Engineer: The target is bacterial small ribosomal subunit protein bS20: MPITKQAIKRVRQAEKNRKHNRSRRSKMRELIKEVYDQNDKAEAEKALKEAVSYIDRMTVKGIIHKNNAARKKSQLTNYVNNL

The starting minibinder is: SEEEKIFKKGAKLYLKQYKIAKKVGVSPKAFDKVVAGNPVALNKVKKKLPKKDAKELEKLLKEFDKYMDEHISPYFD

Backbone model:
């Protein structure tokens, strides 16, 4: 068997990392939803700050491409500005 | 055991991908980001590979993701 024990260990680590990244994407979607759930401008601005901060951190980690992140932040900012 | 067979096949798919990625000097630790679905890490590897190898890596990653979802993921909470 080629690198079987270590390769199996890498497969286990890969699944843990895949699940972690899915959790990160899920939290990002939740924070985005929380912005759109707000009808009060002050509350929406608080939610916007949290969502933008998390999106920026996910961009640094490589979980989301910078162009996709910029588009999401622009959409959220426009929503809050129009409240 | 059935679990052992399932994880050995996952390891085989992992190693097929790694064999391509290591052509450009990617360490196992750096490659772990690629197989975990980090799009920026994947692009860094693909940019260094010949076009044919980059396409094969993407094909194998899709096969790996499907196998992980169908057979490996049920073993994790």
């Amino acid at each position: 068997m080629p690198i079987t024990k270590q390769a199996i260990k890498r497969v286990r680590q890969a699944e843990k990392n895949r699940k972690h990244n899915r959790s990160r994407r899920s939290k990002m979607r939740e924070l985005i939803k929380e912005v759109y759930d707000q009808n009060d401008k002050a509350e929406a601005e608080k939610a916007l700050k949290e969502a933008v901060s998390y999106i920026d951190r996910m961009t640094v980690k490589g979980i989301i491409h910078k162009n996709n992140a910029a588009r999401k932040k622009s959409q959220l900012t426009n929503y809050v500005n129009n409240l | 055991s059935e679990e052992e067979k399932i994880f050995k096949k996952g390891a085989k798919l992992y190693l097929k991908q790694y064999k391509i990625a290591k052509k450009v000097g990617v360490s196992p630790k750096a490659f772990d980001k690629v197989v975990a679905g980090n799009p920026v890490a994947l692009n860094k590897v693909k940019k260094k590979l010949p076009k044919k190898d980059a396409k094969e890596l993407e094909k194998l990653l899709k096969e790996f993701d499907k196998y992980m979802d169908e057979h490996i993921s049920p073993y994790f909470d």

Where do they meet?

Analyst: Mainly along the target's helical stretch from A7 to R25, rich in arginine and lysine, and around K61 to H65. The structures here are models, so every effect on binding is a prediction rather than a measurement. The starting design is our first template.

Engineer: What happens with K29E, A36T, N38L and D69E in the binder?

Analyst: K29 has no lasting contact. A36 rests against target N17 and hydrogen-bonds to N21 through its backbone, N38 bonds to the backbone of K61, and D69 pairs with R18 and R22. Predicted affinity falls sharply, and the variant cannot be placed reliably. Leucine cannot make asparagine's side-chain hydrogen bond, which may contribute.

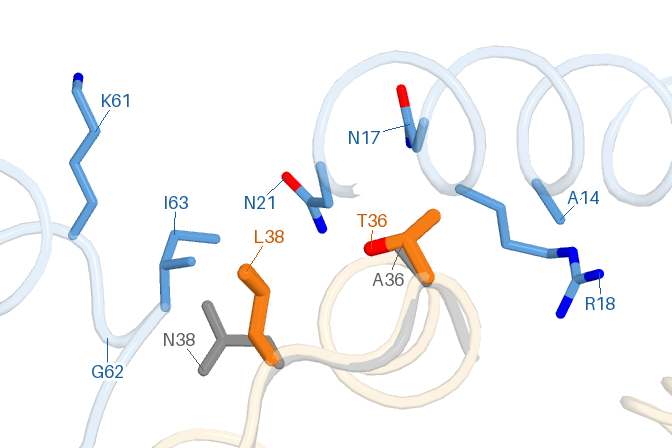
A36T and N38L are overlaid on the template's pose near target N17, N21 and K61, with old side chains gray, new ones orange and target residues blue. Only one of the repeated predictions is pictured each time, with dashes for its possible hydrogen bonds; the description keeps to bonds found in a majority of the models.

Engineer: And E3K, P28E, V40N and M68L?

Analyst: E3 forms a salt bridge with target R12, P28 grazes R10, V40 lies against G62 and H65, and M68 covers V11, E15 and R18. The variant underperforms in silico. E28 gains a salt bridge to R10, but K3 lets go of R12, N40 only skims the target, and L68 loses V11. Thinner nonpolar packing may outweigh the new pairing.

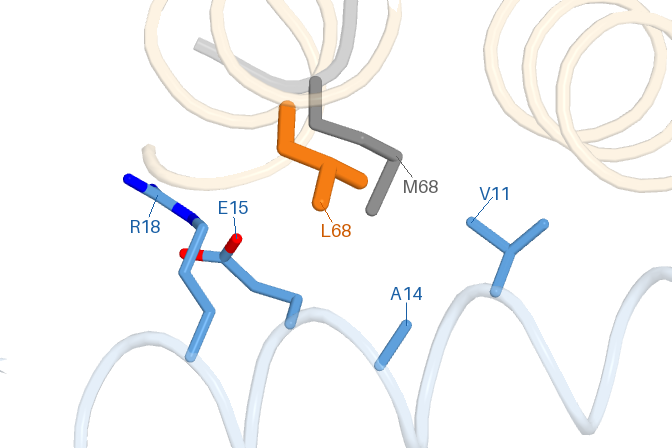
M68L is shown with target V11, A14, E15 and R18.

Engineer: What about A36Q with I72L?

Analyst: A36 sits by target N17 and N21, while I72 leans on E15. The pair is predicted to be severely damaging, with no dependable binding arrangement. Glutamine may be too large where the binder's backbone comes so close, although the leucine could also be responsible.

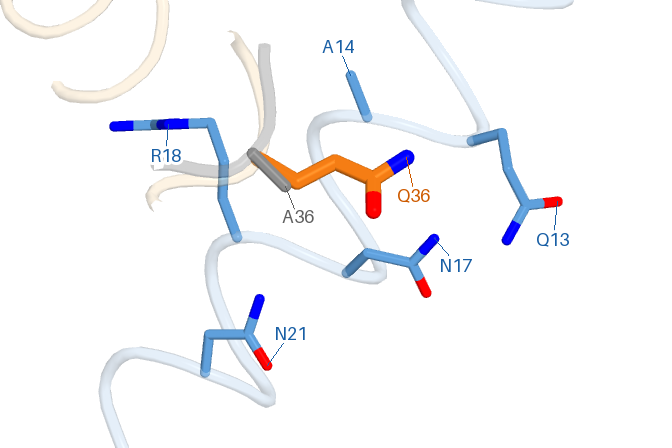
A36Q is shown among target A14, N17, R18 and N21.

Engineer: How do G10K, G37Y, M68F and I72W fare?

Analyst: G10 brushes target V11, the backbone of G37 bonds to R25, M68 spans V11, E15 and R18, and I72 meets E15. Predicted affinity falls steeply. The binder shifts, and although K10 pairs with E15, Y37 loses the R25 bond, F68 leaves V11 and W72 makes no lasting contact. The added bulk probably prevents the original fit.

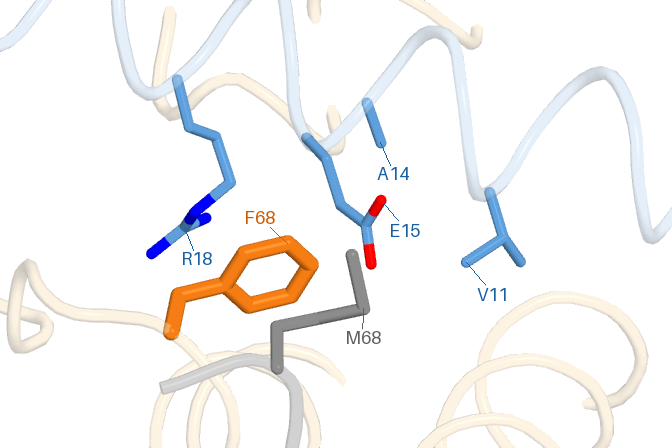
M68F appears beside target V11, E15 and R18.

Engineer: What comes of E3M and Y14F?

Analyst: E3 pairs with target R12, and Y14 rests on R10. These replacements are predicted to be tolerated, with about the same result, so the template stays. M3 merely brushes R12, while F14 touches both R10 and V11. That suggests the salt bridge and the tyrosine hydroxyl are dispensable, unless a gain masks a loss.

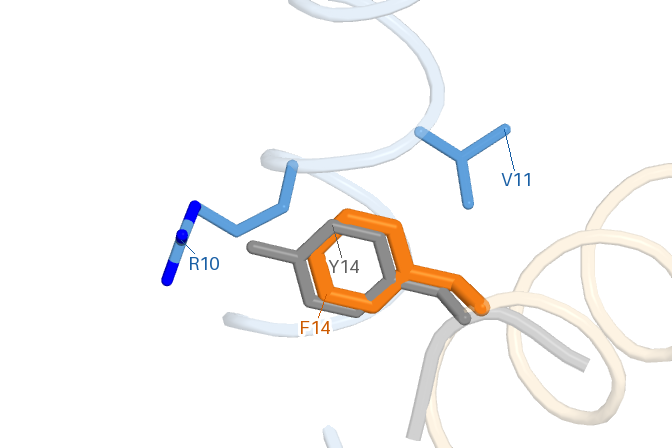
Y14F is shown against target R10 and V11.

Engineer: Suppose the replacements are V35I and N38L.

Analyst: V35 lightly touches target A14 and R18. N38 lies against G62 and bonds to the backbone of K61. This variant underperforms badly in silico and has no trustworthy placement. N38L has now appeared in two such variants, which points toward the lost hydrogen bond, though isoleucine might also crowd the site.

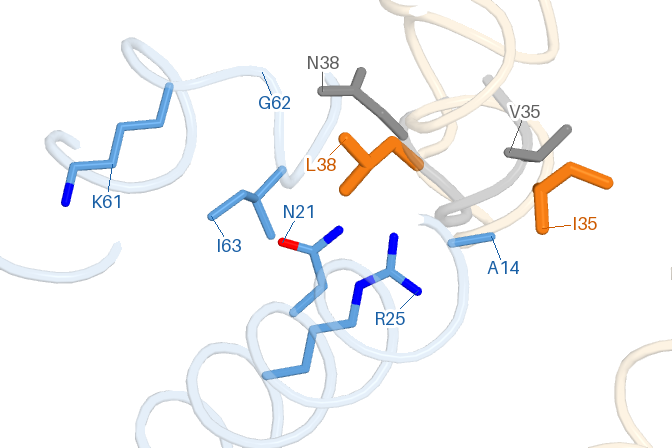
N38L and V35I are drawn with target A14, N21, K61 and G62.

Engineer: What about F7L, G10N, A11M and Y14K, all in the binder's first helix?

Analyst: F7 nestles among target I8, V11 and R12, and G10 grazes V11. A11 meets A7 and I8, while Y14 contacts R10. Predicted affinity falls a long way, and the binder's position becomes uncertain. Removing aromatic rings while enlarging small residues plausibly spoils the fit against this largely nonpolar patch.

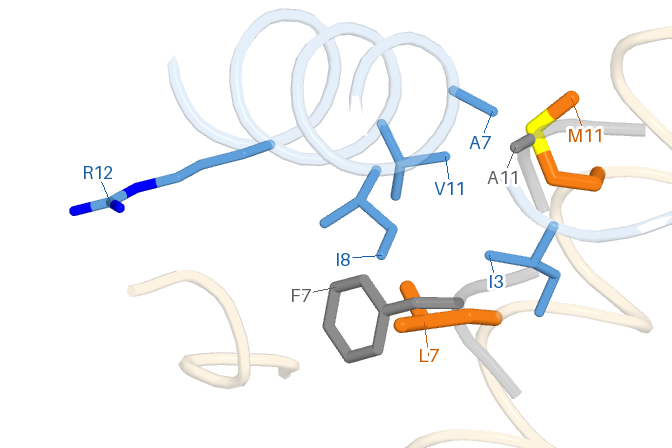
F7L and A11M are shown near target A7, I8, V11 and R12.

Engineer: And Y14A, K29M, F64D and S73K?

Analyst: Y14 leans on target R10, K29 has no regular partner, F64 skims A14, and S73 hydrogen-bonds to E15. The set is predicted to be highly damaging, leaving no credible arrangement. Alanine removes the ring beside R10, and aspartate at 64 may disturb the binder's own packing, but the effects cannot be separated.

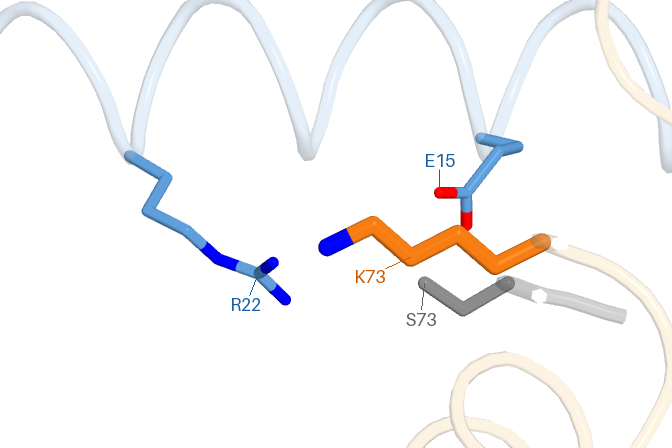
S73K is shown with target E15 and R22.

Engineer: What do P28Y and D32R do?

Analyst: Both positions face target R10, which P28 brushes and D32 holds in a salt bridge. Predicted affinity rises, and this variant becomes the template. Y28 settles against R10, while R32 has no lasting target contact. Binder K8 and A11 also reach target I3. An aromatic face suits arginine's flat charged group and may more than repay the lost bridge, though neither replacement appears alone.

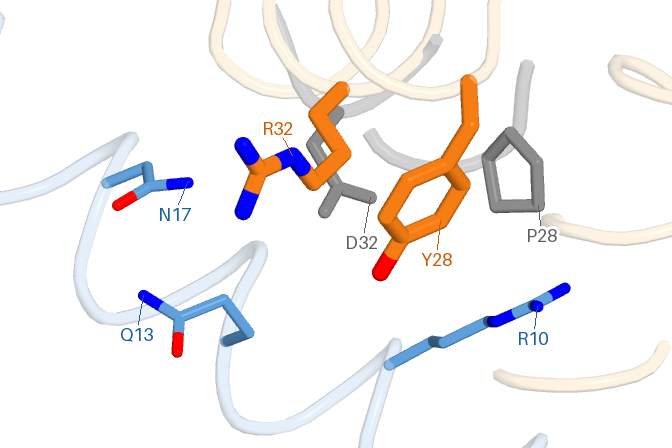
D32R and P28Y are drawn with target R10, Q13 and N17.

Engineer: On that template, what about E3G, Y14D, A36V and D69G?

Analyst: E3 pairs with target R12, Y14 covers R10 and V11, A36 adjoins N17 and N21, and D69 bridges R18 and R22. The variant heavily underperforms in silico, and no reliable complex emerges. It removes salt bridges and a ring, enlarges a close-fitting residue and puts flexible glycines into helices. Any of these could matter.

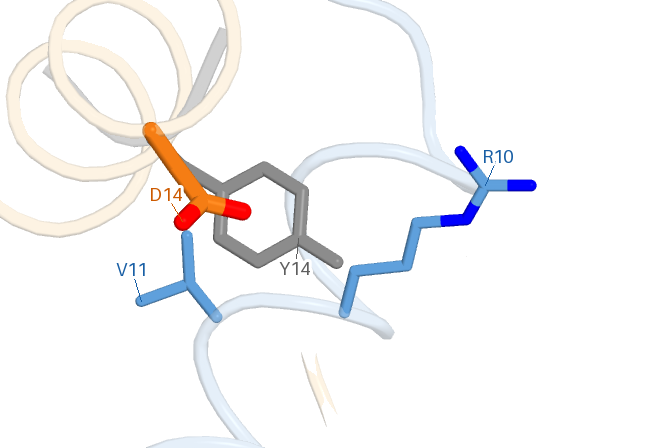
Y14D is overlaid on the template's pose beside target R10 and V11.

Engineer: How about I72N and F76Y?

Analyst: I72 rests on target E15. F76 lies across R12, E15, K16 and K19, with a backbone bond to K19. Predicted affinity falls markedly. N72 loses steady contact, and Y76 keeps only its packing against K19. These charged target residues have hydrocarbon stems, which probably suit nonpolar partners better.

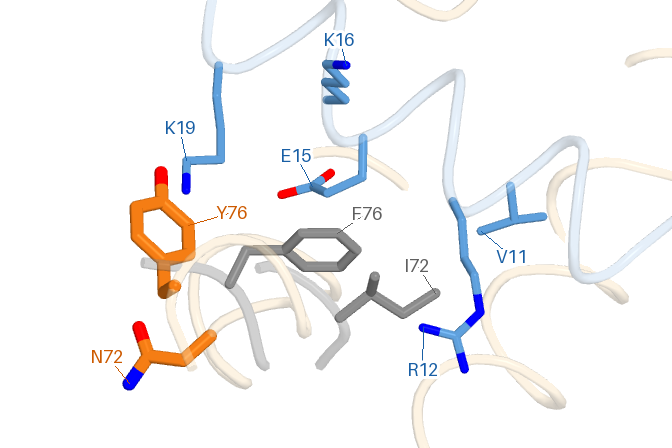
F76Y and I72N are shown with target R12, E15, K16 and K19.

Engineer: And Y28Q with N38W?

Analyst: Y28 lies against target R10, and N38 contacts G62 and bonds to the backbone of K61. Together the replacements are predicted to be very damaging, and the variant has no dependable placement. Glutamine gives up the aromatic face, while tryptophan is probably too large to reproduce asparagine's close backbone bond.

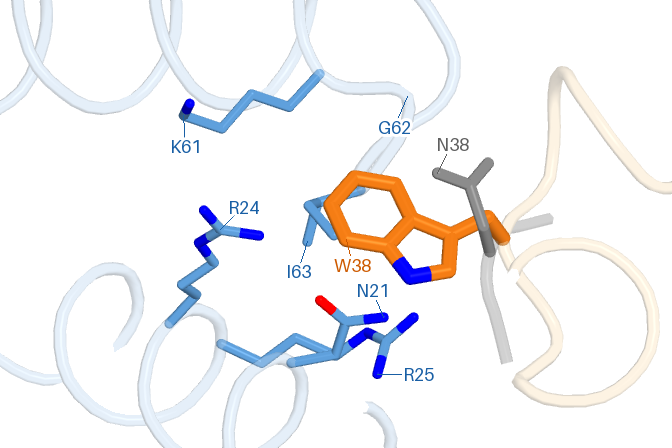
N38W is overlaid on the template's pose near target R25, K61, G62 and I63.

Engineer: What follows from V35D and V40T?

Analyst: V35 grazes target A14 and R18, and V40 touches G62 and H65. The variant underperforms the template in silico. D35 remains in light contact and forms no salt bridge with R18, while T40 keeps G62 but loses H65. Both positions may pay for added polarity without gaining a bond.

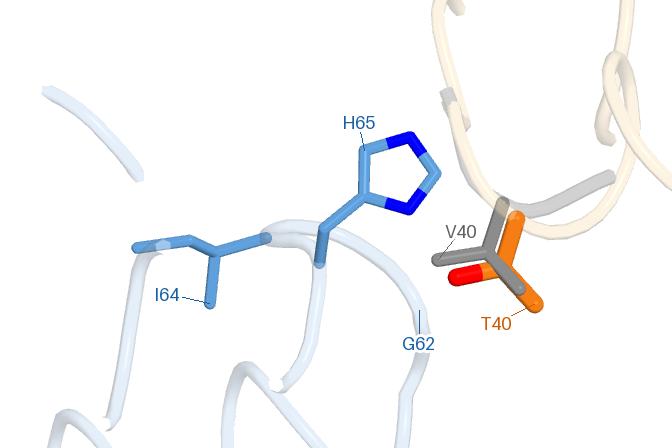
V40T appears with target G62, I64 and H65.

Engineer: What about N43D, D65A, S73G and F76I?

Analyst: N43 rests against target H65, D65 pairs with R18, S73 bonds to E15, and F76 spans R12, E15, K16 and K19. The combination is predicted to be advantageous and becomes the template. D43 hydrogen-bonds to H65, while A65 and G73 make backbone bonds to R18 and K19 respectively. I76 keeps the packing against R12, E15 and K16 and the backbone bond to K19, and I72 reaches V11. A closer fit may offset the lost salt bridge and D69's new proximity to the like-charged E15, but no single replacement can take the credit.

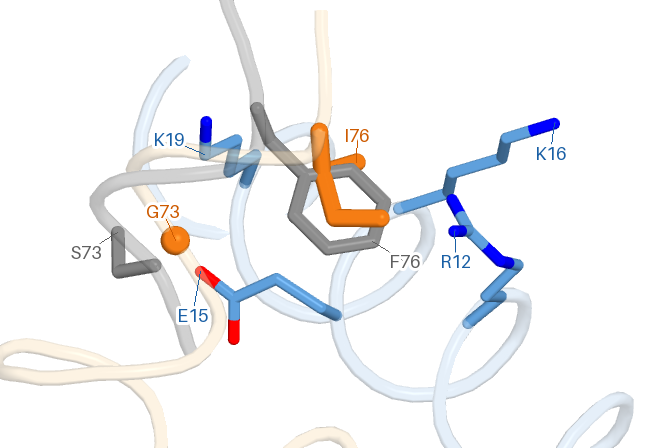
F76I and S73G are shown with target R12, E15, K16 and K19.

Engineer: From there, what do F7Y, A11V, V35P and A65R give?

Analyst: F7 contacts target I8, V11 and R12, A11 meets I3 and A7, V35 skims A14 and R18, and A65 bonds to R18 through its backbone. Predicted affinity falls sharply, with no convincing placement. Proline may distort the binder's second helix, arginine may repel R18, and the larger residues at 7 and 11 may crowd the nonpolar patch.

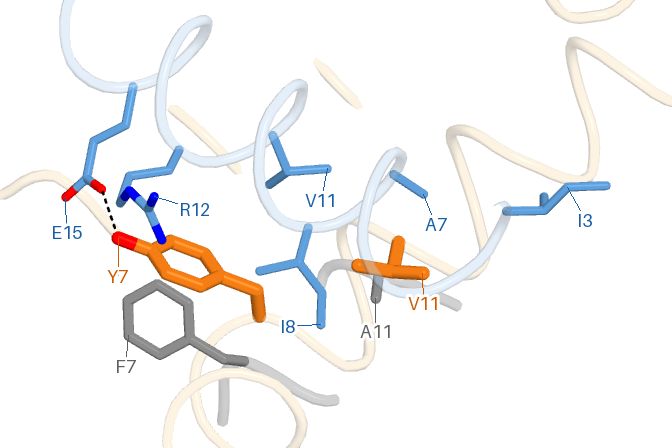
F7Y and A11V are drawn with target I3, A7, I8, V11 and R12.

Engineer: And N38S with I76D?

Analyst: N38 now bonds to the backbone of both K61 and G62 in the target. I76 covers R12, E15 and K16 and bonds to K19. This variant greatly underperforms in silico. S38 keeps only the G62 bond, and D76 loses steady contact despite the nearby positive charges. The likely costs are serine's shorter reach and the missing nonpolar surface at 76.

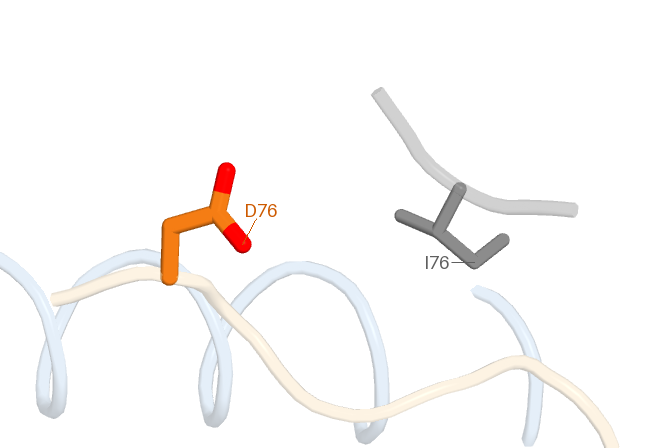
I76D is shown with the old binder laid onto the new pose, and no target residue is close enough to be drawn.

Engineer: Which design comes out best overall?

Analyst: The template carrying P28Y, D32R, N43D, D65A, S73G and F76I. It outperforms the starting design in silico, and its interface is modeled with confidence.

Its sequence is: SEEEKIFKKGAKLYLKQYKIAKKVGVSYKAFRKVVAGNPVALDKVKKKLPKKDAKELEKLLKEFAKYMDEHIGPYID

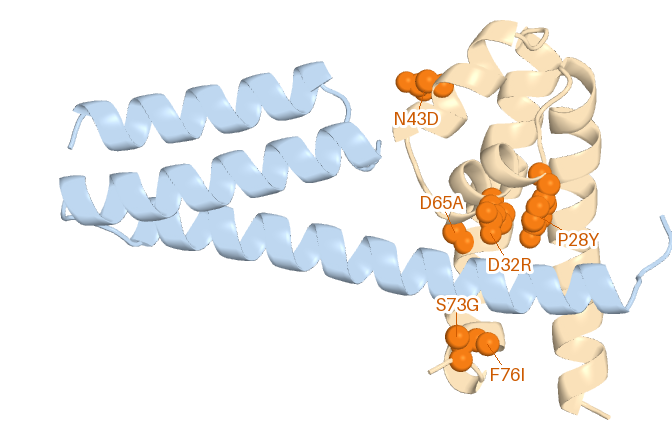
The final complex shows the target in pale blue and the binder in pale orange, with side chains that differ from the start as orange spheres.

Engineer: So what does this target want from a binder?

Analyst: The predictions favor nonpolar packing even along its charged helix. Binder F7 and a small A11 cover the patch formed by target I3, A7, I8 and V11. Aromatic rings at binder 14 and 28 lie against R10. M68, I72 and isoleucine or phenylalanine at 76 follow the target from V11 to K19.

The predictions also favor keeping A36 and G37 small for their backbone bonds to target N21 and R25, and keeping N38 for K61 and G62. Binder P39, V40 and D43 meet the loop around H65. D69 retains its salt bridges to R18 and R22, whereas those from binder 3, 32 and 65 appear expendable.

Avoid extra bulk at binder 11, 36 and 37, replacing N38, losing the ring at 14, and more polar side chains at 40, 72 and 76. Since every variant combines replacements, these preferences are inferences about the individual positions.